Nanobody design against the molybdopterin synthase sulfur carrier subunit

The target was the molybdopterin synthase sulfur carrier subunit from Aquificota.

Target sequence: MKVKVLYFSSLKDRIKKSQEVIDIKEKTTVGEFIKILKERYPELEKNFDNVMIAVNEEYASSDQVLKEGDTVAIIPPVSGG

Starting nanobody, numbered sequentially along the chain: QVQLQESGGGLVQPGGSLRLSCAASGSISSIDIEGWYRQVPGKERELVATIFGGGERFFADSARGRFTISRGNAKNTVYLQMNNLKPEDTAVYYCWSIGDSETDETTWGQGTQVTVSS

Modelled complex:
């Protein structure tokens, strides 16, 4: 099945893409998808460690199952204060 | 260098509405992500809503269906429309932004108090 991933900030800059479409297995969870991204971009593994994930217009838990045509946003951690 | 200024906080009755504004100045063309956090004193801060340069929007479960996030026509102001407010929405609301640079540096506003009580 196909999902569209959106990259922002440092991820967008290092990957040189703002988005891409990735083929994944049916019933892949958000947590498993992050592992796929870490394997796809091993030099960026730490950049994926503390991200927040949104699916379509909602923040998602690692247990959420992705569906055909989902949009997955990789949100960098909001730090400081 | 981006600077953020929140406004629109205040006291409201349960079930009421408020519209928070976050005005950005400086290098605003470099802003990639903007959003709102809130913090109840003594508790961990909570992400409320996020809006991206492409217009995609994301909400925490506590905000979904009640809050909306949008940009003004000039795209230098972000709004958080809060409807059907509840006492548990009482917090200091901070806007924040992240630029489209190599670093994920966050800029924060000063915060605006929202109080929901009868």
């Amino acid at each position: 099945m196909k999902v569209k991933v959106l990259y922002f900030s440092s991820l967008k800059d290092r990957i040189k893409k703002s988005q891409e479409v990735i083929d994944i297995k049916e019933k892949t969870t958000v947590g498993e998808f992050i592992k796929i991204l870490k394997e796809r971009y091993p030099e960026l593994e730490k950049n994926f460690d503390n991200v927040m994930i949104a699916v379509n217009e909602e923040y998602a838990s690692s247990d959420q199952v992705l569906k055909e045509g989902d949009t997955v946003a990789i949100i960098p951690p909001v730090s400081g204060g | 260098q981006v600077q953020l200024q929140e406004s629109g906080g205040g006291l409201v009755q349960p079930g009421g509405s408020l519209r928070l504004s976050c005005a950005a100045s400086g290098s605003i063309s470099s802003i990639d992500i903007e959003g709102w956090y809130r913090q109840v004193p003594g508790k961990e801060r909570e992400l409320v809503a996020t809006i991206f340069g492409g217009g995609e929007r994301f909400f925490a479960d506590s905000a979904r269906g009640r809050f909306t996030i949008s940009r003004g026509n000039a795209k230098n102001t972000v709004y958080l429309q809060m409807n059907n407010l509840k006492p548990e929405d009482t917090a200091v609301y901070y806007c924040w932004s992240i630029g489209d640079s190599e670093t994920d540096e966050t800029t924060w506003g000063q915060g605006t108090q929202v109080t929901v009580s009868s």

All structures and effects on binding were computed predictions, not measurements.

Step 1. Phenylalanine 58 to arginine in CDR2, with isoleucine 98 to methionine in CDR3 — predicted call: worse. Neither the starting nanobody nor the variant could be placed reliably on the target, so contacts offered no explanation. The starting design remained the parent sequence.

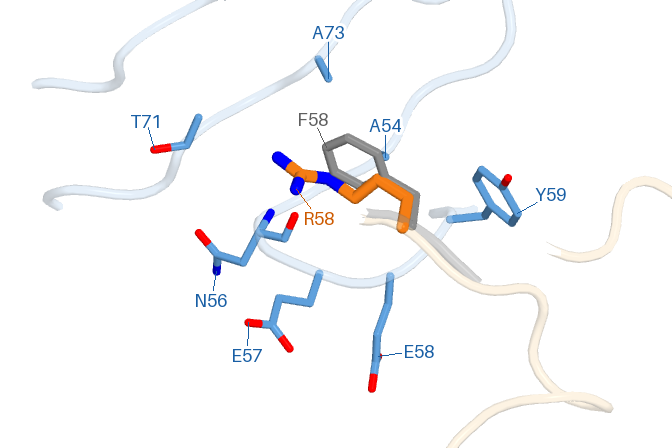
Phenylalanine 58 to arginine, with the old side chain in gray, the new one in orange and target residues, including Ala54, Glu57 and Tyr59, in blue. Here and below, any dashes link polar atoms that lie close in one sampled model; the text counts only contacts that most of the models share.

Step 2. The serine 101 to threonine variant was predicted to bind about as well as the parent sequence. This CDR3 mutation kept a hydroxyl and added a methyl group, and the binding mode was still unresolved. It was not kept.

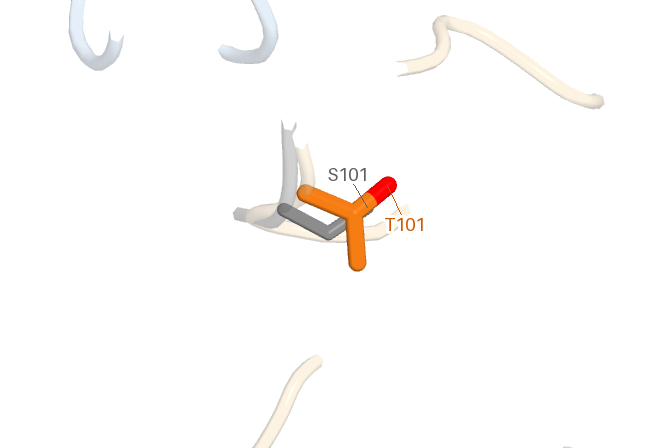
Serine 101 to threonine, with no target residue near enough to draw.

Step 3. Isoleucine 33 to leucine in CDR1, with phenylalanine 52 to histidine in CDR2: predicted binding improved over the parent sequence. A well-defined complex emerged, in which binder Leu33 lay against target Phe8 and Pro76, and binder His52 also met target Phe8. An aliphatic chain and an imidazole ring plausibly suited this nonpolar patch, although their contributions could not be separated. Both mutations were carried forward.

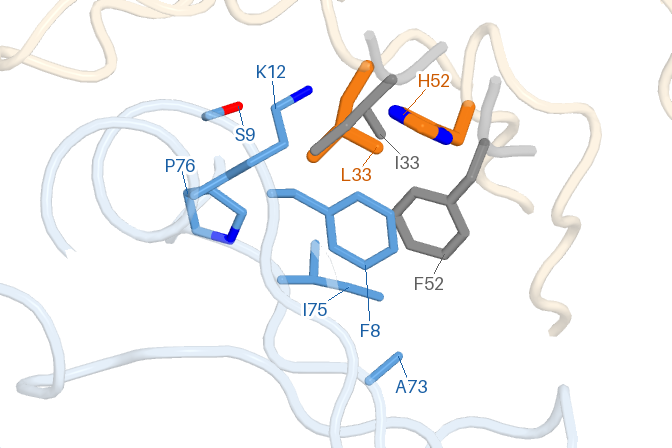
Isoleucine 33 to leucine and phenylalanine 52 to histidine, near target Phe8, Ile75 and Pro76.

Step 4. Changing aspartate 100 to serine in CDR3 left the computed affinity essentially unchanged. The aspartate had only grazed target Asp13, and the serine brushed target Ser9 and Asp13. Removing a negative charge near another can help, but here the contact was perhaps too marginal to matter. The parent sequence kept its aspartate.

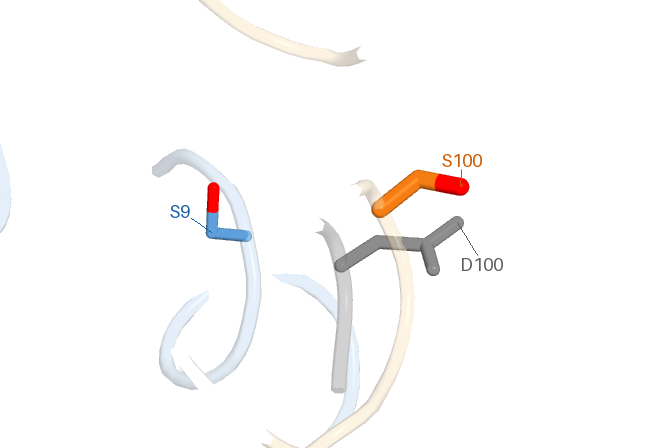
Aspartate 100 to serine, beside target Ser9.

Step 5. Status of histidine 52 to valine, phenylalanine 58 to tyrosine, tryptophan 96 to leucine and aspartate 104 to serine: predicted affinity diminished versus the parent sequence. The variant no longer had a dependable placement. In the parent, binder His52 had touched target Phe8, and binder Phe58 had nestled among target Phe8, Ala54, Glu57, Tyr59, Ala73 and Ile75. In CDR3, Trp96 had covered target Val78, while binder Asp104 had hydrogen-bonded to the backbone and side chain of target Ser10. With all these sites altered at once, no single mutation could be blamed, and the set was dropped.

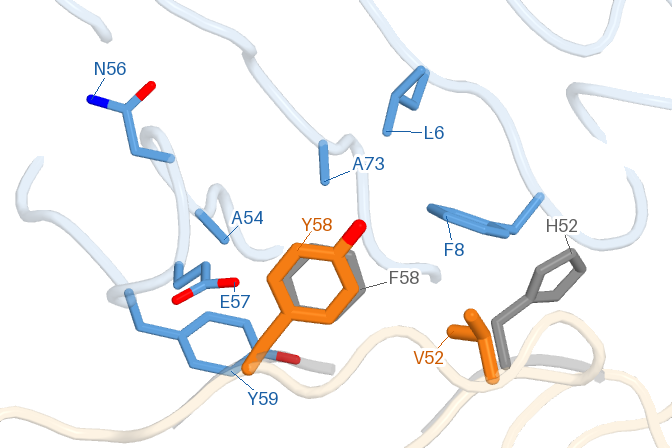
Phenylalanine 58 to tyrosine and histidine 52 to valine, with target residues including Phe8, Ala54 and Tyr59.

Step 6. Under glutamate 102 to proline, the interface was expected to become neither stronger nor weaker. The CDR3 glutamate had rested on target Arg14 but sat near the like charge of target Asp13. Proline only skimmed target Ser10 and Asp13, so relief from repulsion may have offset the lost packing. The mutation was not adopted.

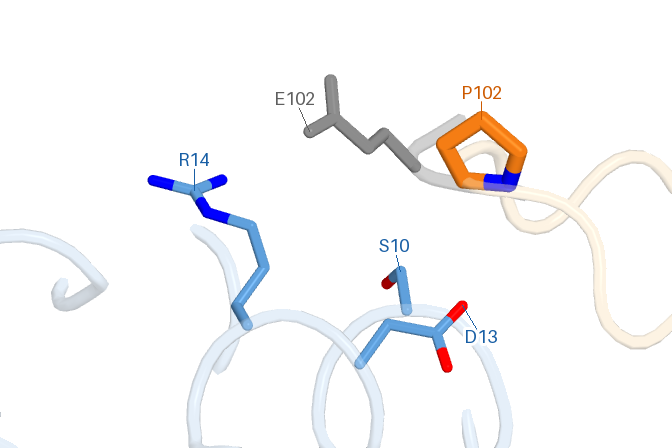
Glutamate 102 to proline, with target Ser10, Asp13 and Arg14.

Step 7. Tryptophan 96 to tyrosine — predicted call: better. Both rings packed against target Val78, and the differences lay elsewhere. Binder Thr106 gained contact with target Val78 and a hydrogen bond to target Ser79, while binder Thr50 traded a backbone hydrogen bond to target Tyr59 for packing against it. Binder Ala60 and Trp108 lost their packing against target Tyr59 and Ser79, respectively. The smaller ring may have let the neighboring surfaces settle together more favorably. Tyr96 entered the parent sequence.

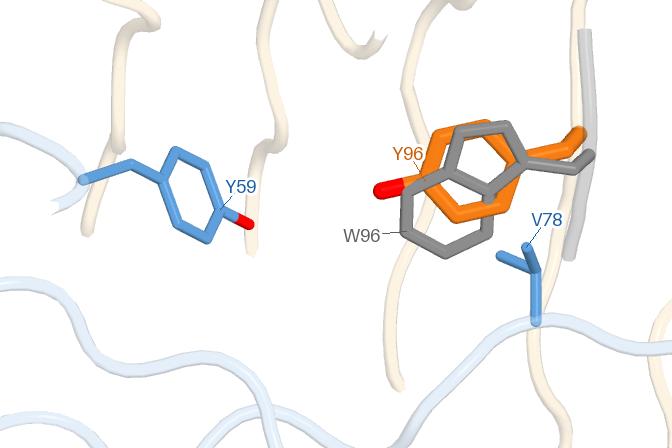
Tryptophan 96 to tyrosine, with target Tyr59 and Val78.

Step 8. The variant combining glutamate 56 to arginine, arginine 57 to threonine, glycine 99 to glutamate and aspartate 100 to serine was predicted to bind more avidly than the parent sequence. In CDR2, Arg56 leaned on target Leu6, which the glutamate had scarcely reached, though it also approached the positive charge of target Lys4. Binder position 57 stayed in glancing contact with target Glu57. In CDR3, Ser100 packed against target Ser9 and hydrogen-bonded to target Asp13. Binder Glu99 found no steady partner and lost the glycine's backbone hydrogen bond to target Ser9, and binder Trp108 parted from target Gly80. Because the serine alone had made no difference in step 4, the gain presumably came from the other mutations or from the combination. All four were kept.

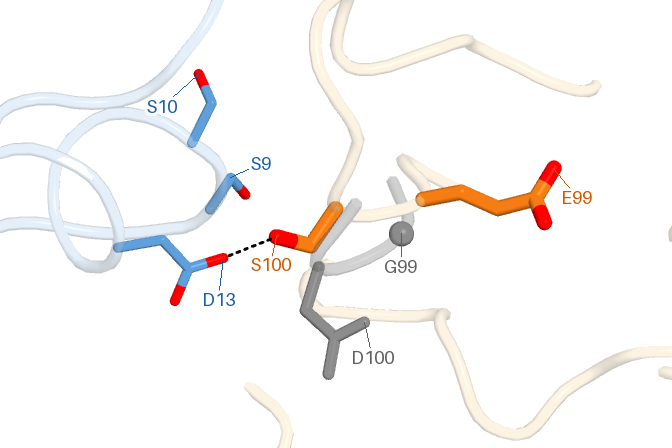
Aspartate 100 to serine and glycine 99 to glutamate, with target Ser9, Ser10 and Asp13.

Step 9. Threonine 57 to leucine, phenylalanine 59 to histidine, serine 100 to glycine and serine 101 to threonine: modelled binding deteriorated sharply versus the parent sequence. Binder positions 57 and 101 remained peripheral, and binder His59 preserved the backbone hydrogen bonds to target Glu57 and Tyr59. Binder Gly100, lacking a hydroxyl, lost the bond to target Asp13, and both it and binder Asp32 ceased packing against target Ser9. A looser hold on this region was a plausible cause, though no mutation was isolated. The parent sequence was retained.

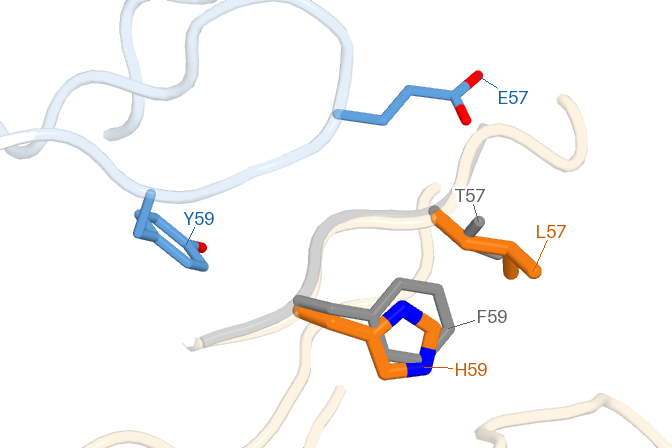
Phenylalanine 59 to histidine and threonine 57 to leucine, beside target Glu57 and Tyr59.

Step 10. Changing aspartate 32 to threonine in CDR1 lowered the predicted affinity. The aspartate had packed against target Ser9 and hydrogen-bonded to both its backbone and its side chain. Threonine kept only the side-chain bond. A carboxylate can accept hydrogen bonds through both oxygens, and a lone hydroxyl apparently could not replace it. The mutation was discarded.

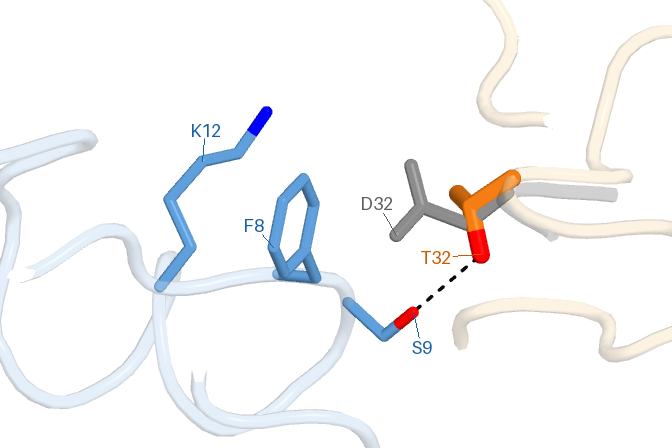
Aspartate 32 to threonine, with target Phe8, Ser9 and Lys12.

Step 11. Status of tyrosine 96 to valine: computed affinity diminished versus the parent sequence. Valine still reached target Val78. Binder His52 picked up target Ile75 and binder Trp108 regained target Gly80, but binder Leu33 came away from target Phe8. Together with step 7, this suggested that tyrosine filled the space better than either a larger ring or a small branched chain. The tyrosine stayed.

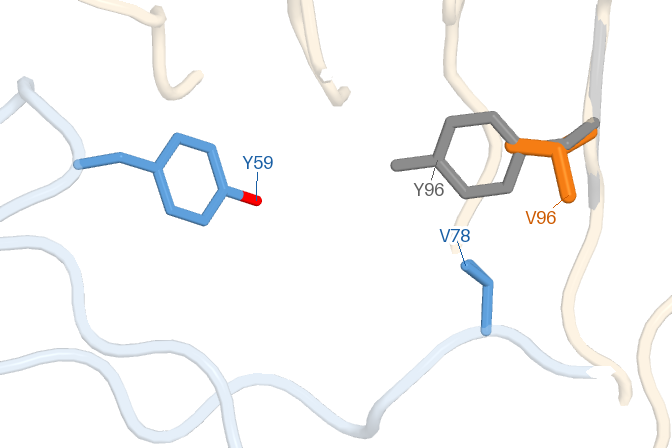
Tyrosine 96 to valine, with target Tyr59 and Val78.

Step 12. Under aspartate 32 to threonine, phenylalanine 58 to tyrosine, glutamate 102 to tyrosine and aspartate 104 to serine, the interface was expected to become much weaker. No convincing binding mode remained. Binder Glu102 had been marginal, but the two aspartates had held target Ser9 and Ser10, and the threonine had already been unfavorable alone. The mutations at binder positions 58 and 104 had also accompanied the loss of a defined complex in step 5, which cast suspicion on that pair without distinguishing between them. None was kept.

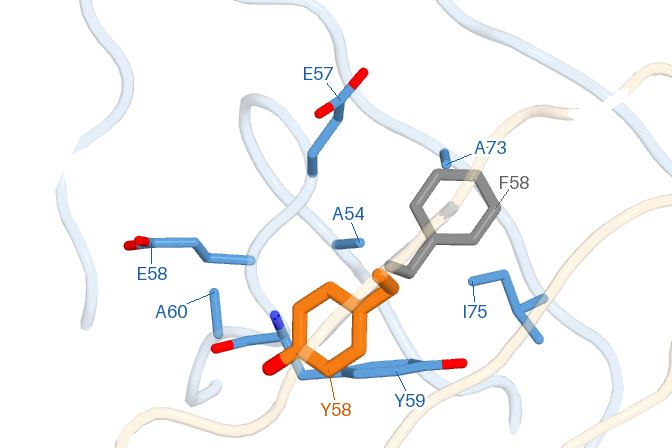
Phenylalanine 58 to tyrosine, with the variant laid onto the earlier design's pose near target Ala54, Tyr59, Ala73 and Ile75.

Step 13. Glycine 53 to valine — predicted call: better. Neither residue at this CDR2 position touched the target consistently, so the contacts did not explain the gain. Valine restricts the backbone more than glycine and might have steadied the loop, but that remained conjecture. Val53 joined the parent sequence.

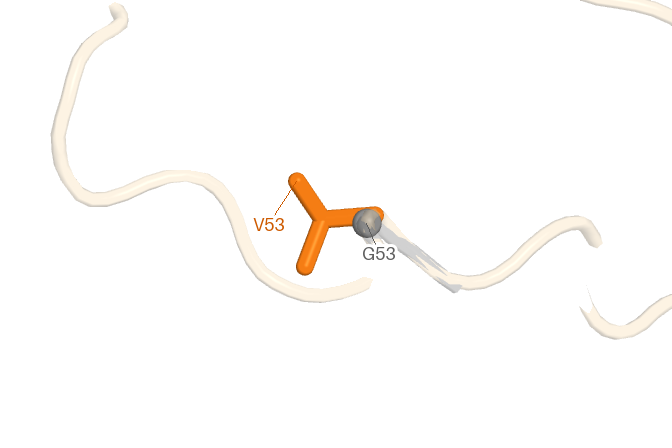
Glycine 53 to valine, with no target residue near enough to draw.

Step 14. The variant carrying arginine 56 to glutamate, tyrosine 96 to tryptophan, isoleucine 98 to glutamate and serine 100 to aspartate was predicted to bind far less avidly than the parent sequence. Binder Glu56 lost target Leu6, and binder Trp96, still on target Val78, reversed step 7. Binder Glu98 put a charge against nonpolar target Pro76, where isoleucine had been. Binder Asp100 formed a salt bridge with target Lys12, but faced target Asp13 with a like charge in place of a hydrogen bond. Among other shifts, binder Asp32 also bridged to target Lys12 while losing its packing against target Ser9. Poorer packing and ill-placed charges probably outweighed the new salt bridges. The set was rejected.

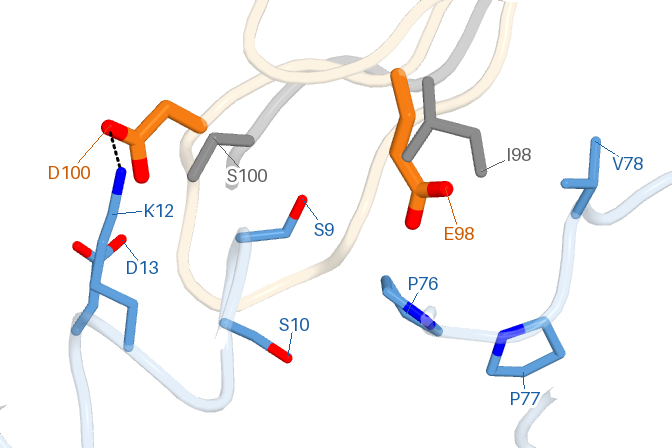
Isoleucine 98 to glutamate and serine 100 to aspartate, with target residues including Lys12, Asp13 and Pro76.

Step 15. Phenylalanine 58 to aspartate: predicted binding deteriorated severely versus the parent sequence. This mutation alone left the nanobody without a reliable position on the target. The ring had occupied a largely hydrophobic site lined by target Phe8, Ala54, Tyr59, Ala73 and Ile75. A short carboxylate would probably leave that site unfilled and repel nearby target Glu57. The phenylalanine was retained.

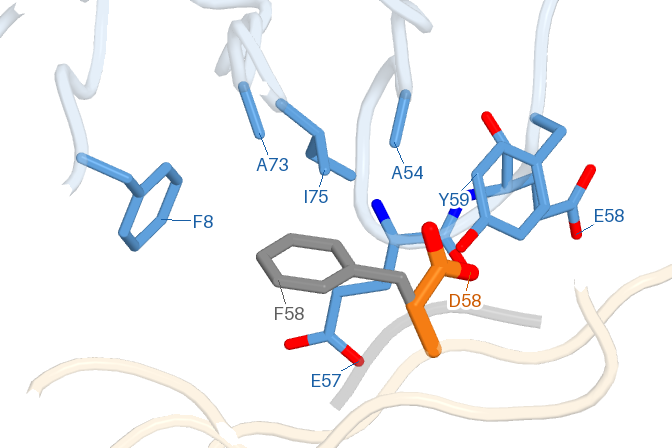
Phenylalanine 58 to aspartate, among target residues including Phe8, Glu57, Tyr59 and Ile75.

Step 16. Together, aspartate 32 to glutamate, phenylalanine 58 to leucine, serine 100 to leucine and serine 101 to lysine greatly lowered the predicted affinity. Binder Leu58 stayed in the hydrophobic site but no longer reached target Phe8 or Ala73. Binder Glu32 exchanged its hydrogen bonds to target Ser9 for a salt bridge with target Lys12. Binder Leu100 lay along target Ser9, Ser10 and Asp13 without the serine's hydrogen bond, and binder Lys101 had no stable partner. Binder Asp104 gained a bond to target Ser9, and binder Arg56 was no longer near target Lys4. These gains apparently could not offset the missing ring and hydrogen bonds, and the mutations were dropped.

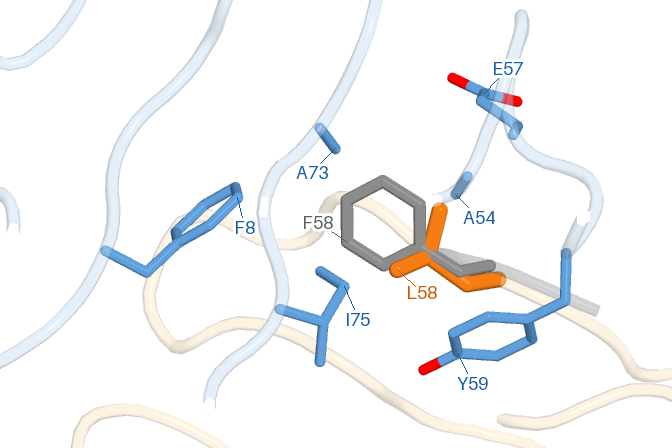
Phenylalanine 58 to leucine, among target residues including Phe8, Ala54, Tyr59 and Ala73.

The best design carried the mutations from steps 3, 7, 8 and 13. It had a confidently modelled interface and was predicted to bind far better than the start.

Final sequence: QVQLQESGGGLVQPGGSLRLSCAASGSISSIDLEGWYRQVPGKERELVATIHVGGRTFFADSARGRFTISRGNAKNTVYLQMNNLKPEDTAVYYCYSIESSETDETTWGQGTQVTVSS

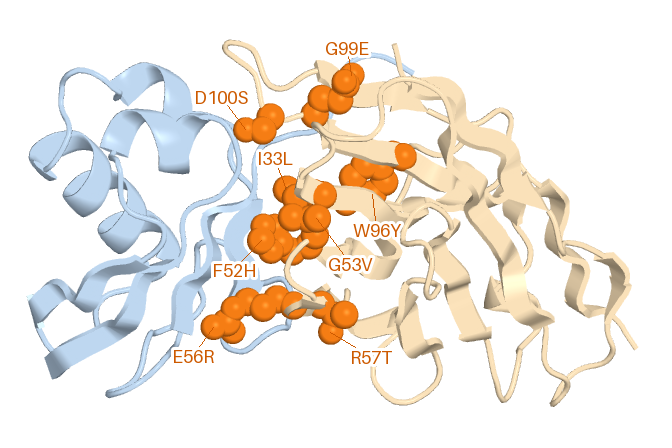
The whole final complex, with the target in pale blue, the binder in pale orange and side chains that differ from the start as orange spheres.

Overall, the predictions favored a hydrophobic center bordered by hydrogen bonds. At the center, they favored phenylalanine at binder position 58, with binder Leu33 and His52 against target Phe8 and binder Ile98 against target Pro76. Around target Ser9, Ser10 and Asp13, they favored short polar side chains: aspartate at binder position 32 and, judging only from combined mutations, aspartate at 104 and serine at 100. Tyrosine was preferred at binder position 96 beside target Val78, and valine at binder position 53, away from the interface. Binder Thr106 and Trp108, never varied, held the target's C-terminal tail, while the backbone of binder Phe59 paired with target Glu57 and Tyr59. The predictions disfavored charge at binder position 58, threonine at 32, and tryptophan or valine at 96, as well as combinations that gained salt bridges to target Lys12 at the expense of packing and hydrogen bonds.